# Engineering an antibody Fv against small ubiquitin-related modifier

The target is small ubiquitin-related modifier (SUMO).

Target sequence, whose residues carry no prefix: MSEEKPKEGVKTENDHINLKVAGQDGSVVQFKIKRHTPLSKLMKAYCERQGLSMRQIRFRFDGQPINETDTPAQLEMEDEDTIDVFQQQTGGAASRGTVLHPALAVEW

Starting Fv, with heavy (H:) and light (L:) chains each numbered sequentially: VH: EVQLVESGGGLVQPGGSLRLSCAASGFYFKTADMHWVRQAPGQGLEWVAYIRVAGGTTSYADSVKGRFTISADTSKNTAYLQMNSLRAEDTAVYYCARASLIIEVDGEDQYIYYWGQGTLVTVSS VL: DIQMTQSPSSLSASVGDRVTITCRASQSIGDYLAWYQQKPGKAPKLLIYSASTLESGVPSRFSGSRSGTDFTLTISSLQPEDFATYYCQQYDYSLNSMTFGQGTKVEIK

Backbone model:
């Protein structure tokens, strides 16, 4: 007769997390997303909501590009963490000296 | 610093027209969510109209549908409320407002942190 | 259309009193409710969003809660600067529309 042990575990914390998406102009859009949802869903929603093309902008967290399959859980994001958005650099010699948000300066 | 400055209010006769302007600064206007909210003397707040500047999506309160038009000019960072066929009950202070967003998978919330000072519209014979 | 029924329409209170203001939604709106304070001659000021999240700089004596479609704004110990009119507001994502409660005027007893 096997003894069944009760397991006192935290139910999965696939609850929502609040993330901020900060633009170069200082704008912030807040997203409420599950910790295991791919961040590509957030990035696509941002572009559709803002009338922007994914080809025109880049998303970074802690200075690193966000990959299509990354999730908040995989990147160890905390509530109220910020994702930074900036224009994709063109191939020209034009100056790109203006920085609106400190995290967006990661490439400078 | 975010600023919203309304103008264009004044006295107008019933059946007349006015255009209100909301000059915006301190944020990226091209992707803003802008509202007009009015308040009749001694009365509560009434939402009037909304525009998502990116893409031009609009919505209106039933009380103003067909008479009011919200629009935006991104070259001037300015939202507008064109008010036609004005009635006495349209008398109010009109506030320009910029919404803050919370986006979810199947929904969105909006609430207003940034308000203009208001402009008075009086519709009277 | 979503209706917001705010109560009471007015109340009288003394400094130090606990004040409770209620908004009821005609259907489920989740946590999509904000509370505003307005003083005469001024634009409204945001207090609470997402039903219970206190806006930065708002005193901790303000709190918000939800039970089903009933939303409550509480001022735990009323201060002289809290005499004002309070509004709830919901946003309807399906219609891209807002609705405000009719307001609650908090007056000096």
């Amino acid at each position: 007769m096997s003894e069944e042990k009760p397991k006192e575990g935290v139910k999965t914390e696939n609850d929502h997390i609040n993330l901020k998406v900060a633009g170069q102009d200082g704008s912030v859009v807040q997203f409420k997303i599950k910790r295991h949802t791919p961040l590509s869903k957030l990035m696509k929603a941002y572009c559709e909501r803002q009338g922007l093309s994914m080809r025109q902008i880049r998303f970074r967290f802690d200075g690193q590009p966000i990959n299509e399959t990354d999730t908040p859980a995989q990147l160890e994001m905390e509530d109220e963490d910020t994702i930074d958005v900036f224009q994709q650099q063109t191939g020209g010699a034009a100056s790109r000296g203006t920085v609106l948000h400190p995290a967006l300066a990661v490439e400078w | 610093e975010v600023q919203l400055v309304e103008s264009g209010g004044g006295l107008v006769q019933p059946g007349g027209s006015l255009r209100l302007s909301c000059a915006a600064s301190g944020f990226y206007f091209k992707t803003a969510d802008m509202h007009w909210v009015r308040q009749a003397p001694g009365q509560g707040l009434e939402w009037v109209a909304y525009i998502r500047v990116a893409g031009g999506t609009t919505s209106y309160a039933d009380s103003v549908k067909g008479r009011f038009t919200i629009s935006a000019d991104t070259s001037k960072n300015t939202a507008y409320l064109q008010m036609n066929s004005l009635r006495a009950e349209d008398t109010a202070v009109y506030y320009c407002a910029r919404a803050s967003l919370i986006i979810e998978v199947d929904g969105e919330d909006q609430y207003i942190y940034y308000w203009g000072q208001g402009t008075l519209v009086t519709v009277s014979s | 259309d979503i209706q917001m029924t705010q109560s009471p329409s007015s109340l009288s209170a003394s400094v130090g009193d606990r004040v409770t203001i209620t908004c009821r939604a005609s259907q489920s709106i989740g946590d999509y409710l904000a509370w505003y304070q307005q003083k005469p001659g001024k634009a409204p000021k945001l207090l609470i969003y997402s039903a219970s999240t206190l806006e930065s700089g708002v005193p901790s004596r303000f709190s918000g809660s939800r039970s089903g479609t009933d939303f409550t704004l509480t001022i735990s110990s009323l201060q002289p600067e809290d005499f004002a009119t309070y509004y709830c507001q919901q946003y309807d994502y399906s219609l891209n529309s807002m609705t405000f409660g009719q307001g609650t005027k908090v007056e000096i007893k």

All structures and binding outcomes described here are computed predictions, not measurements.

## The heavy-chain loops around R49 and Q30

The first variant combines H:R52D + H:I102N, and predicted affinity decreases sharply. In the starting design, which serves as the reference until a variant improves on it, H:R52 of CDR-H2 rests against target R49 despite their shared positive charge. H:I102 of CDR-H3 lies against Q30. An aspartate might seem a natural partner for R49, but the variant cannot be placed reliably on the target, so there are no new contacts to interpret. Either edit could be responsible, and neither is kept.

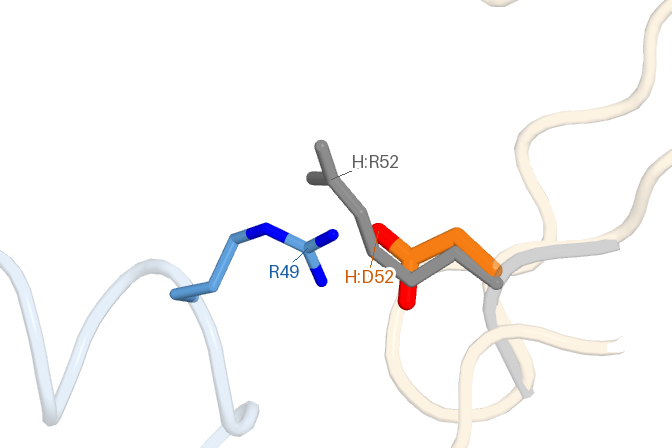
H:R52D is shown beside target R49, with the variant laid onto the reference pose, the old side chain in gray, the new one in orange and the target in blue. The close-ups each come from a single predicted structure, whose polar contacts are dashed; the discussion ignores those that don't recur across predictions.

With H:D33E + H:I102S, the Fv is expected to be a much weaker binder. H:D33 of CDR-H1 forms a salt bridge with R49 in the reference. Glutamate preserves that charge but lengthens the side chain, while serine removes most of the hydrocarbon that H:I102 lays against Q30. Again, no dependable binding mode emerges. Both variants so far make H:102 polar, which casts suspicion on that change without isolating it. The reference stays the same.

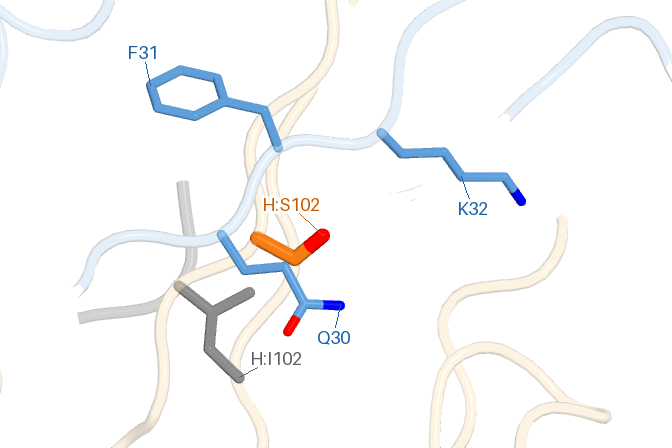
H:I102S is shown with target Q30, F31 and K32.

## CDR-H1 and the D25 loop

H:Y28R increases predicted affinity. The tyrosine takes part in a backbone hydrogen bond with D25, in a target loop, whereas the arginine only grazes D25 and Q50. The Fv also shifts on the target, and H:L101 loses its main-chain hydrogen bond with Q30. A positive charge near the acidic D25 could help, but the contacts themselves do not explain the gain. This variant becomes the reference.

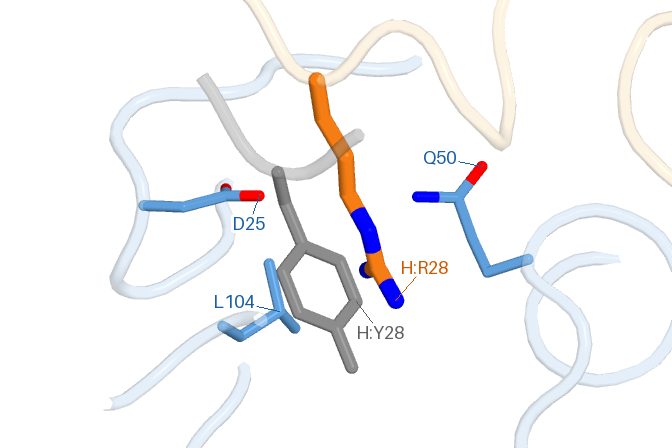
H:Y28R is shown with target D25, Q50 and L104.

## CDR-H3 and CDR-H2 along the strand and helix

The pair H:L101I + H:I103V gives what is expected to be a stronger binder. H:L101 only brushes Q30 and R49, while the isoleucine replacing it settles against R49 on the target's helix. At H:103, the shorter valine gives up R49 but still meets V29 and F31 on the target's strand, and it retains the main-chain hydrogen bonds with Q30 and K32.

As the pose adjusts, H:R52 loses its packing against R49, H:I102 loses its packing against Q30, and a salt bridge between L:D31 and K32 disappears. The β-branched isoleucine at H:101 may suit an extended backbone running alongside a strand, though the two edits cannot be judged separately. Both are carried forward.

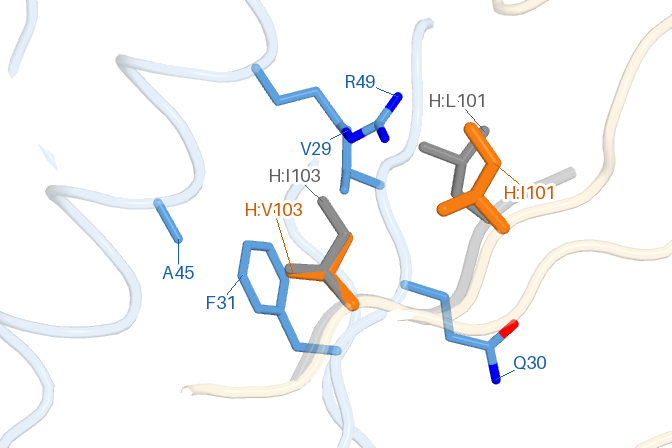
H:L101I + H:I103V is shown with target V29, Q30, F31, A45 and R49.

After H:G55I, predicted affinity increases. The glycine in CDR-H2 has no persistent contact with the target, whereas isoleucine reaches lightly to E48, R49, Q50 and G51, where the helix ends. Elsewhere, H:T31 comes to rest against S27, and H:R52 regains its packing against R49. The benefit plausibly comes from the added surface together with better seating of the neighboring residues. H:I55 joins the reference.

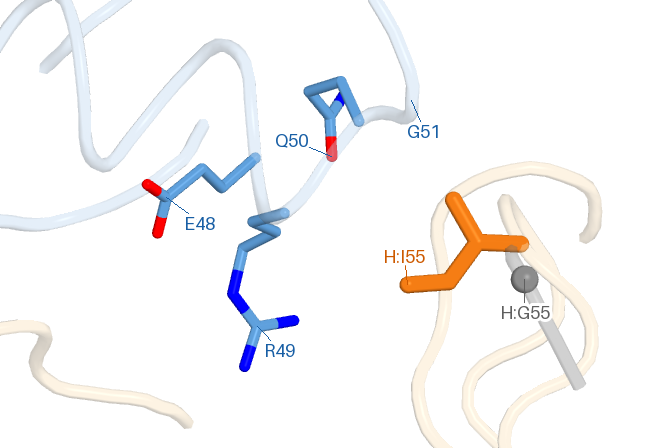
H:G55I is shown with target E48, R49, Q50 and G51.

The H:R52F variant is expected to be a far weaker binder. Phenylalanine lies against R49 as the arginine does, and it removes the close approach of two positive charges. H:I102 gains contact with K32, while H:T31 loses S27. These small differences do not account for so large a drop. Arginine's polar, flexible side chain may fit these surroundings in a way that a rigid ring cannot, so an apparent charge conflict is not always worth removing. H:R52 is retained.

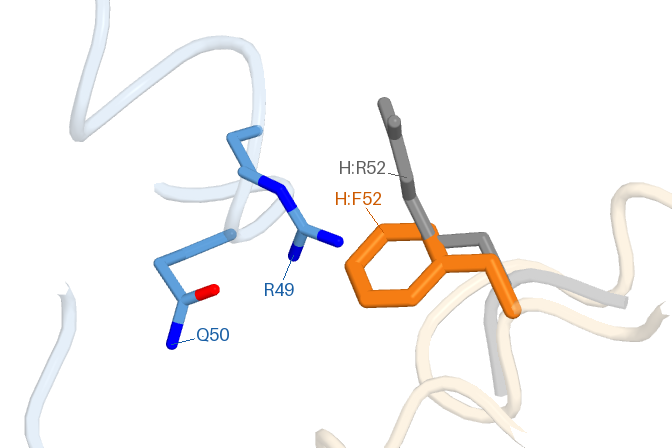
H:R52F is shown with target R49 and Q50.

## The flanks at K32 and D25

H:E104Y decreases predicted affinity. Both glutamate and tyrosine at this CDR-H3 position lie against K32, although the Fv sits differently after the edit. No salt bridge is modelled for the glutamate, but its negative charge may still complement the lysine, an attraction that neutral tyrosine would forfeit. The reference keeps H:E104.

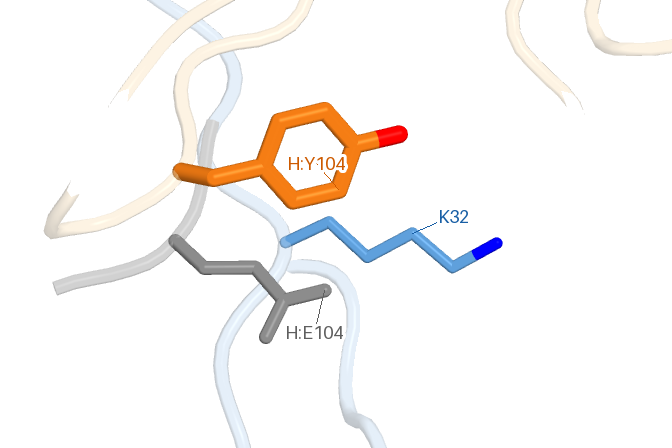
H:E104Y is shown with target K32.

The charge reversal H:R28E leaves predicted affinity essentially unchanged. In the current reference, H:R28 donates a hydrogen bond to the backbone of D25 and rests against D25 and S27. Glutamate lacks that bond and brings a negative charge close to D25, yet it lies along D25, G26 and S27. Because opposite charges perform alike, simple attraction to D25 is an unlikely explanation for the earlier gain from H:Y28R. The site may instead prefer a flexible polar side chain to a ring. H:R28 remains.

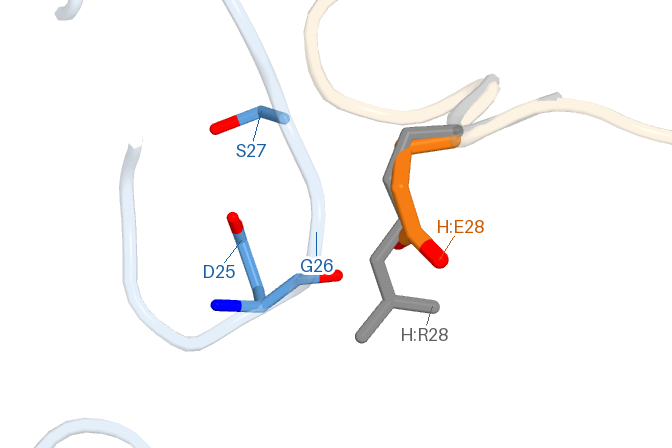
H:R28E is shown with target D25, G26 and S27.

## The groove between strand and helix, and the surrounding loops

Two starting residues return in H:I55G + H:V103I, and predicted affinity decreases. Glycine gives up the light contacts at the end of the helix. H:V103, whose side chain now rests only on F31, becomes an isoleucine that reaches V29, F31 and R49, with the same main-chain hydrogen bonds. The pose moves, costing H:R28 its hold on D25 and H:T31 its contact with S27. The result agrees with the earlier benefit of H:I55, but it does not show whether valine or isoleucine is preferable at H:103. Neither reversion is adopted.

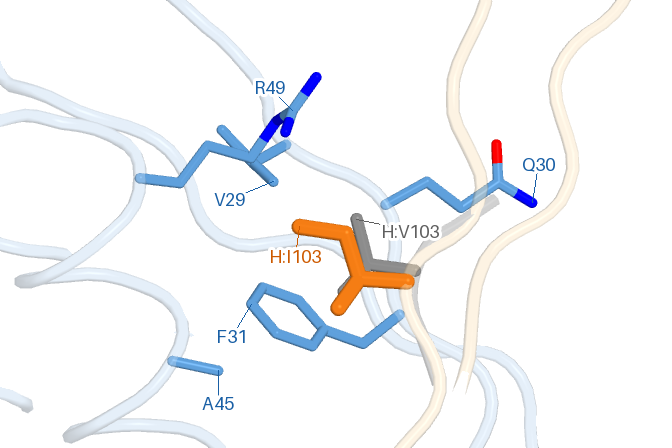
H:V103I is shown with target V29, Q30, F31, A45 and R49.

An Fv carrying H:V103W + H:Q110M is expected to be a stronger binder. Where valine meets only F31, tryptophan spans the groove from V29 and F31 on the strand to Y46, R49 and Q50 on the helix. Its backbone still pairs with Q30 and K32. Farther along CDR-H3, H:Q110 has only a glancing contact with R49, and methionine makes no lasting contact at all.

The interface rearranges as the pose shifts. H:I55 now presses against R49, H:E104 gains a backbone hydrogen bond with R49, and H:V105 meets F31. In exchange, the salt bridge from H:D33 to R49 is lost, along with the packing of H:I101 against R49 and of H:T31 against S27. The broad indole ring is a likely source of the gain, although this pair of edits alone cannot establish that. Both enter the reference.

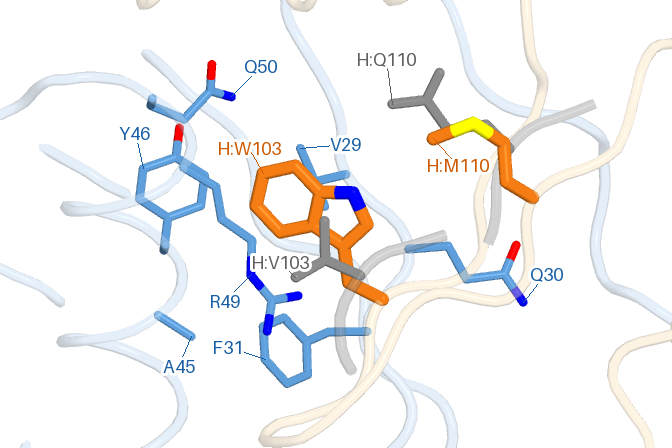
H:V103W + H:Q110M is shown with target V29, Q30, F31, A45, Y46, R49 and Q50.

With H:F27V, predicted affinity stays about the same. Neither side chain at this CDR-H1 position engages the target consistently, and the adjacent H:R28 merely trades packing against D25 for packing against G26. The aromatic ring appears to contribute little to the interface. The edit is not carried forward.

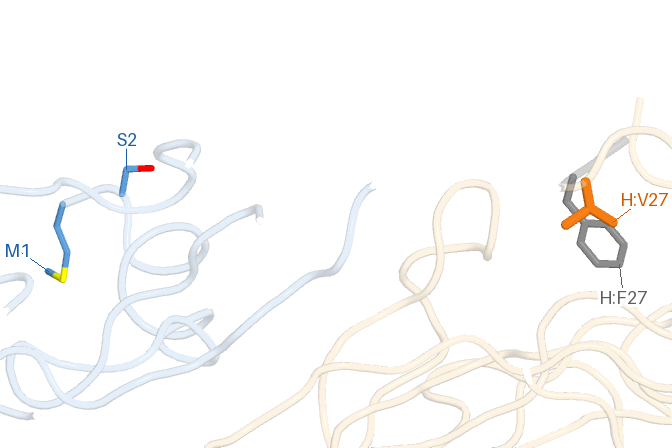
H:F27V is shown with target M1 and S2.

H:I55S + H:W103D causes a large decrease in predicted affinity. In the reference, H:I55 covers R49 and Q50 while H:W103 bridges strand and helix. With small polar residues at both positions, the Fv has no well-defined placement on the target. Loss of nonpolar surface is a reasonable explanation, but the share of each edit is unknown. The reference is unchanged.

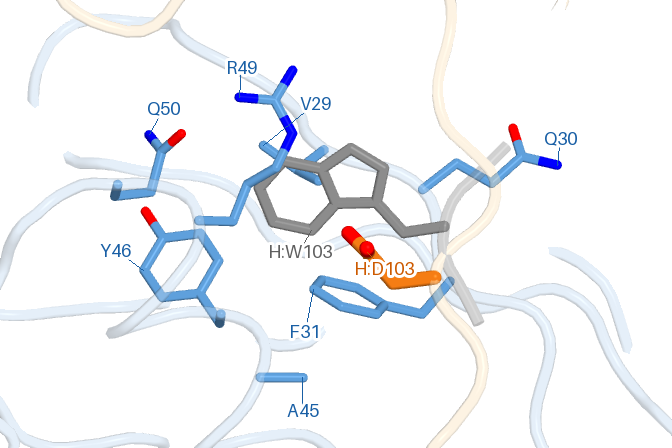
H:W103D is shown with target V29, Q30, F31, A45, Y46, R49 and Q50.

The single edit H:W103I is expected to make a much weaker binder. Isoleucine preserves the main-chain hydrogen bonds and the contacts with V29, F31 and R49, but it does not reach Y46 or Q50. The pose shifts, restoring the H:D33 salt bridge and the packing of H:I101 against R49. Meanwhile, H:I55 loses its packing against R49, H:E104 its hydrogen bond with R49, and H:V105 its contact with F31.

Since H:M110 is present in both designs, this comparison isolates the value of tryptophan. Filling the groove, with the neighboring contacts that follow, seems to be worth more than the recovered salt bridge. H:W103 stays.

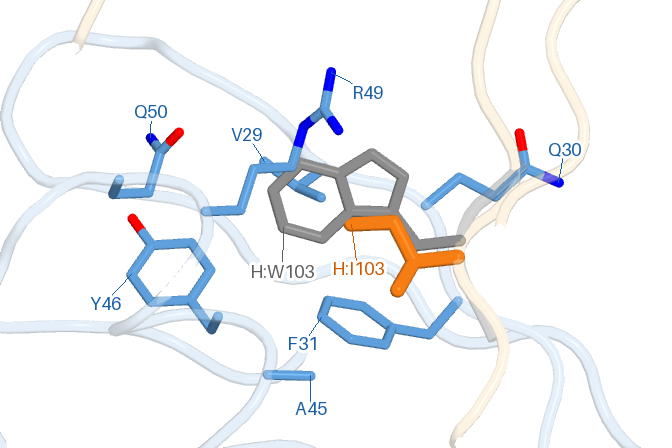
H:W103I is shown with target V29, Q30, F31, A45, Y46, R49 and Q50.

H:F27T makes no appreciable difference to predicted affinity. Like phenylalanine, threonine forms no stable contact with the target. Aromatic, aliphatic and small polar side chains thus behave similarly here, as expected for a position outside the binding surface. The reference keeps H:F27.

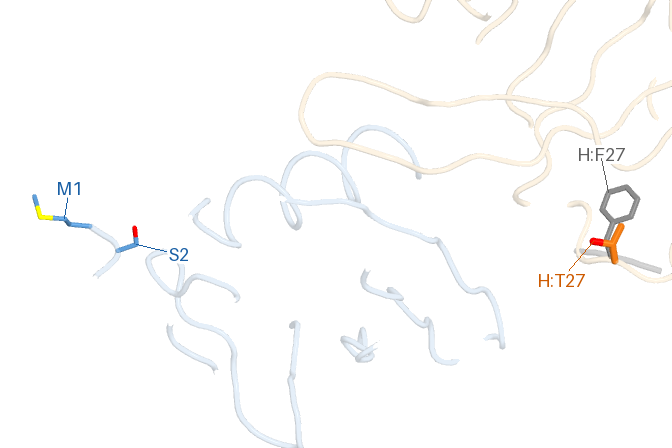
H:F27T is shown with target M1 and S2.

When H:W103D is made alone, predicted affinity decreases steeply. The ring that contacts V29, F31, Y46, R49 and Q50 is gone, and no trustworthy pose remains, even with H:I55 intact. Aspartate is probably too short to span the groove, and burying its charge beside V29 and F31 would be costly despite the nearby R49. This edit would be enough by itself to explain the result of H:I55S + H:W103D. It is not kept.

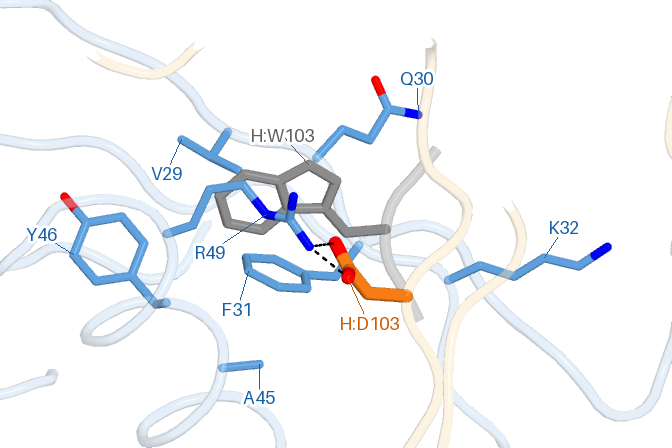
H:W103D is shown with target V29, Q30, F31, K32, A45, Y46 and R49.

## The interface as a whole

The best design carries H:Y28R + H:G55I + H:L101I + H:I103W + H:Q110M. It is expected to be a much stronger binder than the starting Fv, and its interface is modelled with confidence.

Final sequence: VH: EVQLVESGGGLVQPGGSLRLSCAASGFRFKTADMHWVRQAPGQGLEWVAYIRVAIGTTSYADSVKGRFTISADTSKNTAYLQMNSLRAEDTAVYYCARASIIWEVDGEDMYIYYWGQGTLVTVSS VL: DIQMTQSPSSLSASVGDRVTITCRASQSIGDYLAWYQQKPGKAPKLLIYSASTLESGVPSRFSGSRSGTDFTLTISSLQPEDFATYYCQQYDYSLNSMTFGQGTKVEIK

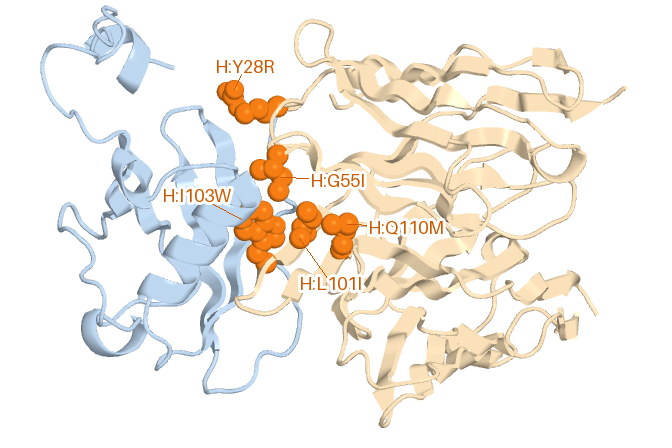
The whole final complex is shown with the target in pale blue, the Fv in pale orange and the side chains that differ from the start as orange spheres.

The predictions favor a binder whose CDR-H3 pairs its backbone with Q30 and K32 and places a large aromatic side chain between the target's strand and helix. Tryptophan at H:103 does this best among the residues tried. Beside it, H:I102 lies against Q30, H:V105 covers F31, I33 and K41, and H:E104 meets K32, where glutamate is preferred to tyrosine.

The other focus is R49. In the final model it forms a salt bridge with H:E108, backbone hydrogen bonds with H:E104 and H:V105, and a hydrogen bond with L:Y93, although H:V105, H:E108 and L:Y93 are untested by edits. CDR-H2 adds packing against R49 and Q50 through H:R52, H:A54 and H:I55. Here the predictions favor arginine at H:52, despite its charge, and a nonpolar isoleucine over glycine at H:55. The periphery is more tolerant: H:28 accepts a long polar side chain of either charge, and H:27 is indifferent to the changes tried.

The changes to avoid, according to the predictions, are a smaller or acidic residue in place of H:W103, replacement of H:R52 merely to relieve a like-charge contact, and tyrosine at H:104. Polar residues at H:102 also deserve caution, though that evidence comes only from paired edits.